How do you grip a protein surface where oily side chains sit among charged ones and exposed backbone? Covering the oily parts pays, but any polar group buried along the way needs a partner to replace the water it loses. That is the problem posed by this target, an AlpA family transcriptional regulator from Acinetobacter.

Target sequence: MNAAQQLPSFLQVKHLTSSKALPARTYITKTGENVGKVCVKREQPARNGLLPITAKTLWTWVREEKFPKPIKMNGVTVWNFDDVEKWLKSQAGK

The starting design, an 86-residue minibinder: SLSPEEEKREALEVLEILRKLSGFPFERRDFEEAFREYLESDEEGRERVVRRLMRRARSFSPMQRQFLLRELMRAVDRIEERRRSQ

Co-folded model of the target and the binder:
């Protein structure tokens, strides 16, 4: 059968945006109860969603009304696929 | 109430969007050929077309590939629905 029937009807930030890989790194807590404690940030792989933009850029576009507004579904912020599709077609030189 | 020619044109707009998003060329002719072959094929032939298209779109992200496939399927569905109503 075809995989297209399994495409979600609602998209989250992680589906719409991309991020670059981040290496593992270490830092020392500078404030709070744990000041001076060594903390480890683990390696994060790259993620490539629909658009070649970061989540920060996506939220800026939403705030500036340059991208469709999301809705809340059971506490999760999502965009309707059809709204995103319509937006993409409007950007294709129209 | 789009004509078959207009339905084909809308499906091809999806290809242009994906080319812009991906930053690499994907021949319009290849997509047009895939679209026509899909319409004319049985279930097994359609699976071969999808597999070939997905292989060619390997440099796209998984979400971009799913978007392309969904747009192809929706365009086909519109054309087939119009043919059935005639």
């Amino acid at each position: 059968m075809n995989a297209a029937q399994q495409l979600p009807s609602f998209l989250q930030v992680k589906h719409l945006t991309s991020s670059k890989a981040l290496p593992a790194r270490t830092y020392i807590t500078k404030t709070g109860e744990n000041v001076g404690k060594v903390c480890v940030k683990r390696e994060q792989p790259a993620r490539n969603g629909l658009l070649p933009i970061t989540a920060k850029t996506l939220w800026t576009w939403v705030r500036e009304e340059k991208f469709p507004k999301p809705i809340k579904m059971n506490g999760v912020t999502v965009w309707n696929f059809d709204d995103v599709e319509k937006w993409l077609k409007s950007q294709a030189g129209k | 109430s789009l004509s078959p020619e207009e339905e084909k044109r809308e499906a091809l707009e999806v290809l242009e969007i994906l080319r812009k998003l991906s930053g690499f060329p994907f021949e319009r002719r290849d997509f047009e050929e895939a679209f026509r072959e899909y319409l004319e094929s049985d279930e097994e032939g359609r699976e071969r077309v999808v597999r070939r298209l997905m292989r060619r779109a390997r440099s796209f992200s998984p979400m971009q590939r799913q978007f392309l496939l969904r747009e192809l399927m929706r365009a086909v569905d519109r054309i087939e629905e119009r043919r059935r109503s005639q």

All structures and outcomes here are computed predictions, plausible but untested by experiment. Each design is built on and compared with the reference, the best design so far. At first that is the starting sequence, which has no reliable predicted position on the target.

How does a design with E43W and E71V bind compared with the reference?

Result: It is predicted to bind about as well. Glutamates in binder helices 3 and 4 become hydrophobic, but neither version docks convincingly, so there are no contacts to interpret. The reference stays.

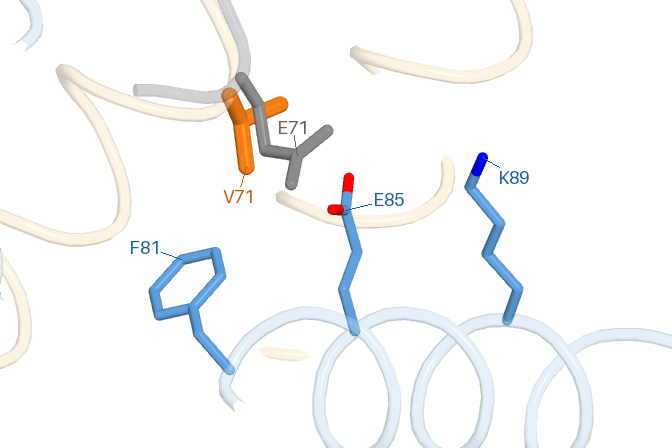
E71V near target Phe81, Glu85 and Lys89, with the old side chain gray, the new one orange and target residues blue. In every panel, a dashed line is a polar contact in that particular model; only those that persist from model to model count as bonds in the text.

Imagine a binder that differs only by Q66V, F67H and R70M. How would its affinity compare?

Result: Lower predicted affinity. Helix 4 gives up an amide, a phenyl ring and a positive charge at once. Its placement remains uncertain, so no single substitution can be blamed.

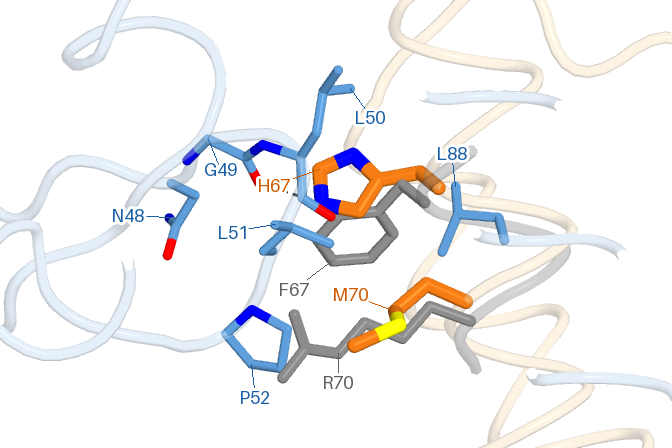
R70M and F67H, with the old binder laid onto the new pose, near target Leu50, Leu51, Pro52 and Leu88.

True or false: a design with F26E and M63F would outperform the reference?

Result: False, it is expected to underperform. A binder loop gains a charge, and a flexible methionine in helix 4 becomes a rigid ring. No dependable complex emerges to explain the decline.

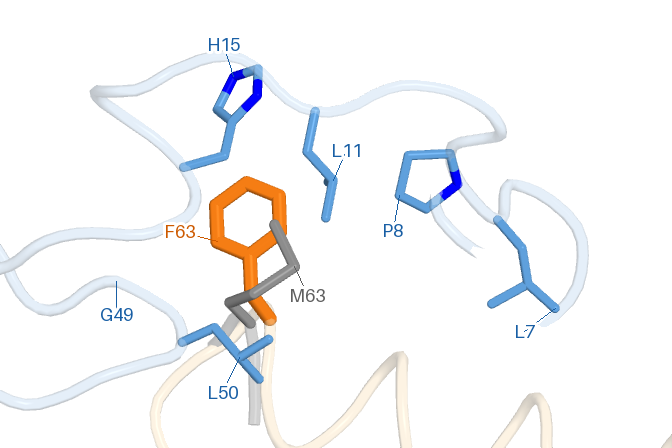
M63F near target Leu7, His15, Gly49 and Leu50.

Do E43I and M63N favour binding or disfavour it?

Result: They disfavour it in the prediction. Helix 3 becomes oilier and helix 4 more polar, while the binder still finds no clear place on the target.

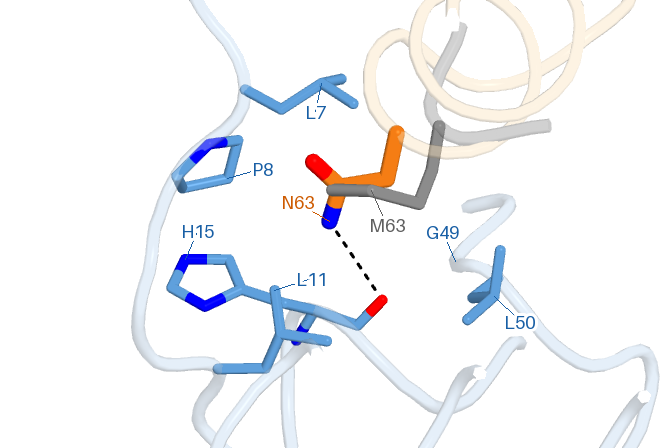
M63N near target Leu7, His15, Gly49 and Leu50.

How would you characterise the impact of Q64N and E71R on the bound state?

Result: The modelled bound state is destabilised. Helix 4 has one amide side chain shortened and one charge reversed. Docking is again too uncertain to supply a reason, and the starting design remains the reference.

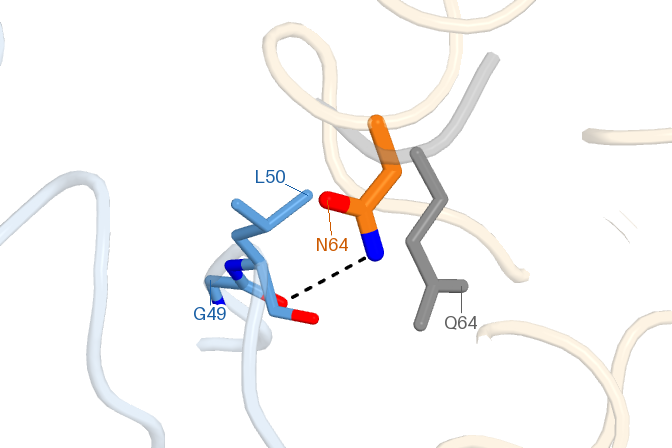
Q64N near target Gly49 and Leu50.

How does a design with I17S and E71M bind compared with the reference?

Result: It is predicted to bind far more tightly, and becomes the new reference. A defined interface appears. In binder helix 1, Ser17 hydrogen bonds to the backbone of target Leu88 and rests against Leu88 and Ala92. In helix 4, Met71 lies against target Phe81 and Glu85.

A small hydroxyl can reach backbone that an isoleucine side chain cannot bond with, while methionine suits an aromatic neighbour and may relieve repulsion from target Glu85. Yet the earlier designs with Val71 and Arg71 also removed that negative charge, without benefit. The credit belongs to the pair.

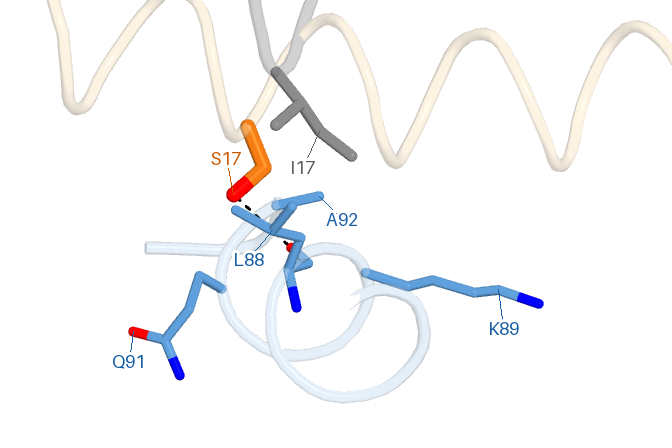
I17S near target Leu88, Lys89, Gln91 and Ala92.

Imagine this reference with S17I, Q66M and M71Q. How would its affinity compare?

Result: Lower computed affinity, so the reference stays. Binder Ile17 still touches target Leu88 and Ala92 but loses the hydrogen bond, and binder Val14 and Leu18 let go of Leu88 as well.

Helix 4 makes some gains: Met66 adds target Pro8, and Arg70 forms salt bridges with target Asp82 and Glu85. Binder Gln71 hydrogen bonds to that same glutamate but gives up target Phe81. The gains apparently fail to repay the looser fit of helix 1.

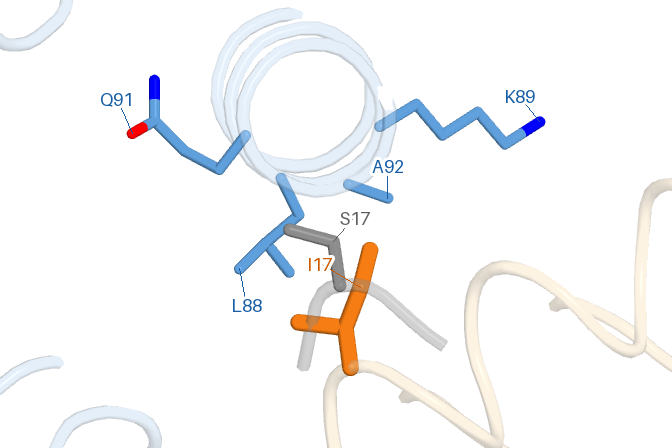
S17I near target Leu88, Lys89, Gln91 and Ala92.

True or false: Q66L with A75S would outperform the reference?

Result: False, it is predicted to fall far short. Binder Gln66 touched target Leu7, whereas Leu66 sits among target Leu50, Phe81, Val84, Glu85 and Leu88, with the binder docked differently. Position 75, also in helix 4, makes no lasting contact in either form. The new leucine may draw the binder into a poorer overall arrangement, however snug it looks locally.

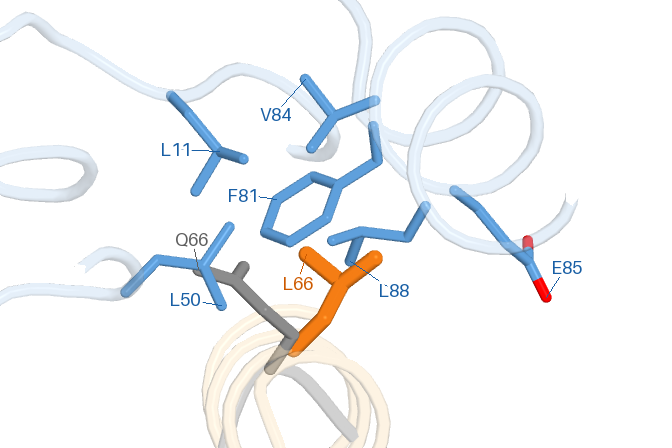
Q66L, with the old binder laid onto the new pose, near target Leu50, Phe81, Val84 and Leu88.

Do E13D, M63I and F67N favour binding or disfavour it?

Result: They strongly disfavour predicted binding. Glu13 in binder helix 1 only grazed target Lys89 and Ala92. Binder Met63, however, lay against target His15, Gly49 and Leu50, and binder Phe67 against target Leu50, Phe81 and Leu88. The design no longer docks reliably, plausibly because a branched isoleucine and a small polar asparagine cannot reproduce that hydrophobic fit.

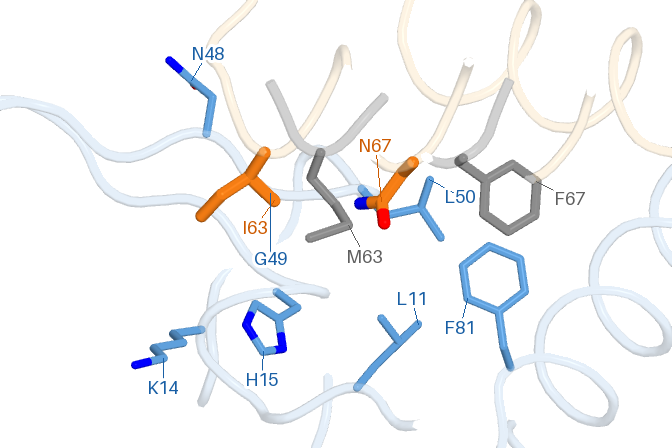
M63I and F67N near target Leu11, His15, Leu50 and Phe81.

What is the impact of Q66S and L69S on the bound state?

Result: The modelled bound state is greatly destabilised. Where binder Gln66 leaned on target Leu7, Ser66 merely brushes target Gln6 and Leu7. Binder Leu69 had no persistent contact, and Ser69 hardly reaches target Ala3. Besides offering less surface, two serines may weaken helix 4, since serine is a poor helix former.

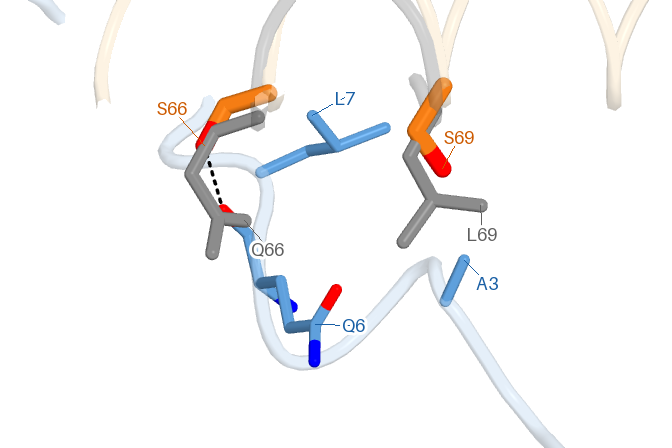
Q66S and L69S near target Ala3, Gln6 and Leu7.

How does a design with Q64F and R74Y bind compared with the reference?

Result: It is expected to bind far more weakly. In binder helix 4, Gln64 hydrogen bonded to the backbone of target Leu50, and Arg74 lay against target Phe81 while forming salt bridges with Asp82 and Glu85. Phenylalanine cannot make that hydrogen bond and tyrosine has no positive charge. Either loss could explain why the binder's position becomes uncertain.

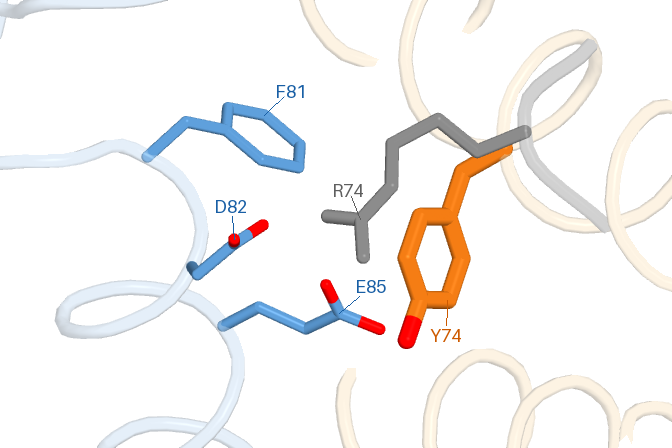
R74Y, with the variant laid onto the earlier design's pose, near target Phe81, Asp82 and Glu85.

Imagine making only the substitutions L18F and M71H. How would affinity compare?

Result: Much lower predicted affinity. Leu18 in binder helix 1 spanned target Leu50 and Leu88, but Phe18 keeps only Leu50. Binder His71 trades methionine's packing against target Phe81 and Glu85 for a hydrogen bond to Glu85, and binder Arg70 gains one to the backbone of target Leu7. As in the Gln71 design, new polar contacts seem a poor exchange for lost packing.

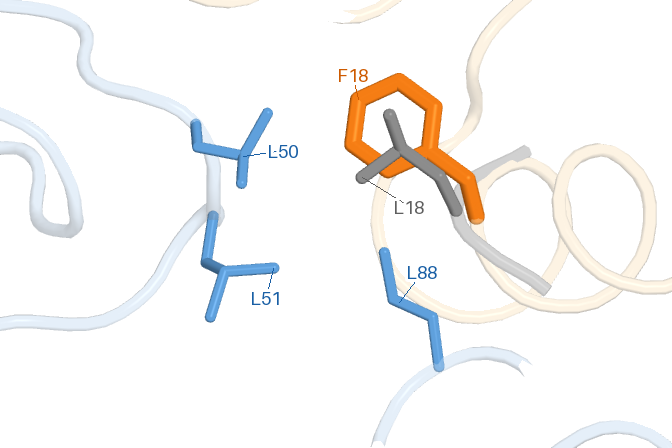
L18F near target Leu50, Leu51 and Leu88.

True or false: L21I with F24A would outperform the reference?

Result: True, it is predicted to bind better, and both substitutions are carried forward. In binder helix 1, Leu21 touched target Trp87, whereas Ile21 meets target Leu51 and Pro52. Binder loop position 24 has no steady contact before or after.

Elsewhere, binder Met63 and Phe67 pick up target Leu7, while binder Leu18 loses target Leu50 and Leu88, and binder Met71 loses target Glu85. Isoleucine's shape may suit the target loop better, though removing the bulky Phe24 could also help the binder settle.

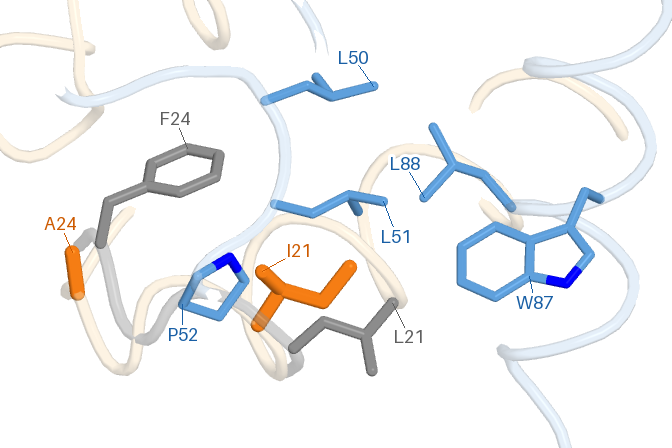
L21I and F24A near target Leu51, Pro52 and Trp87.

Do E13W, M63F and R74W favour binding or disfavour it?

Result: They heavily disfavour it in the model. In the reference, binder Glu13 touches target Lys89, Met63 fits among target Leu7, His15, Gly49 and Leu50, and Arg74 pairs with target Asp82. With large rings at all three positions, no trustworthy arrangement remains. Crowding and the loss of the salt bridge are both plausible causes.

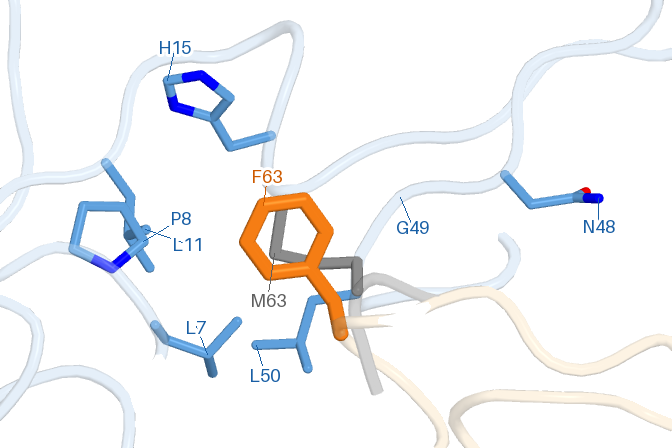
M63F near target Leu7, His15, Gly49 and Leu50.

How would you characterise the impact of V14I, R19A and F26E on the bound state?

Result: The computed bound state is stabilised, and this design becomes the reference. In binder helix 1, Ile14 keeps valine's contacts with target Leu88 and Lys89 and extends to Glu85. Binder Ser17 adds target Gln91, Leu18 regains target Leu50, and Ile21 exchanges target Leu51 for Trp87.

Binder positions 19 and 26 have no lasting target contact before or after. Isoleucine's extra carbon is therefore the most direct explanation, but indirect help from the other substitutions cannot be excluded.

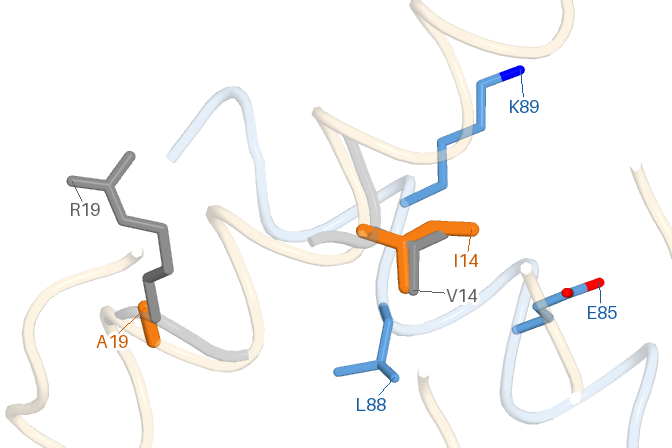
V14I and R19A near target Glu85, Leu88 and Lys89.

How does a design with S22I, M63H and R74M bind compared with the reference?

Result: It is predicted to bind far more weakly, and is not kept. Ser22 in binder helix 1 only skimmed target Pro52, so the other positions had more contact to lose. His63 puts a polar ring where methionine fitted between target Leu7 and Leu50, and Met74 cannot form arginine's salt bridge with target Asp82. Docking becomes unreliable, and the individual effects cannot be separated.

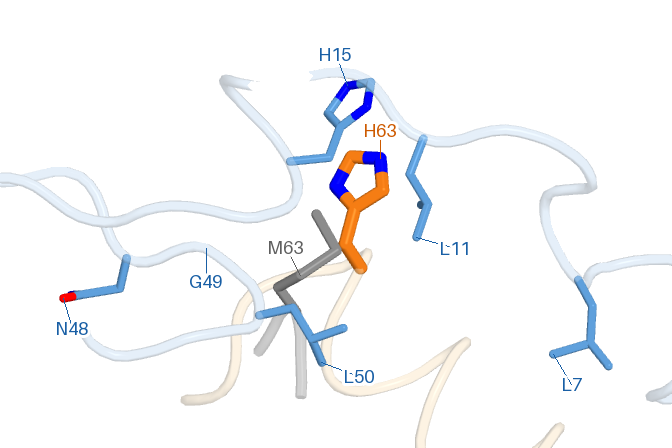
M63H near target Leu7, His15, Gly49 and Leu50.

The best design overall carries V14I, S17 from I17S, R19A, L21I, F24A, F26E and E71M. It has a confidently modelled interface and is predicted to bind far better than the start.

Its sequence: SLSPEEEKREALEILESLAKISGAPEERRDFEEAFREYLESDEEGRERVVRRLMRRARSFSPMQRQFLLRMLMRAVDRIEERRRSQ

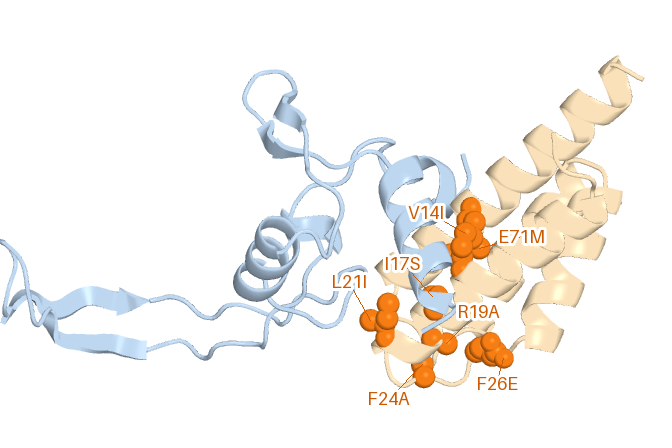
The whole final complex, with the target pale blue, the binder pale orange and side chains that differ from the start as orange spheres.

The predictions favour two binder helices that cover the hydrophobic surface around target Leu50, Phe81 and Leu88, with polar partners at its edges. On helix 1, that means medium-sized aliphatic side chains at Ile14, Leu18 and Ile21, and a small hydroxyl at Ser17 to bond with the backbone of target Leu88 and Ala92. Binder Glu10 pairs with target Lys89, and binder Lys20 reaches the backbone of target Lys94.

On helix 4, they favour an aromatic Phe67 at the centre, flanked by flexible Met63 and Met71, with Gln66 against target Leu7. Binder Gln64, Arg70 and the nearby loop residue Ser61 hydrogen bond to target loop backbone, while Arg74 supplies a positive charge for target Asp82.

They argue against rings at binder positions 18, 63 and 74, polar replacements for Phe67 or Met71, a leucine at 66 and paired serines at 66 and 69. Because every substitution came with others, these are lessons from combinations, and their common thread is to preserve close packing along with the polar contacts around it.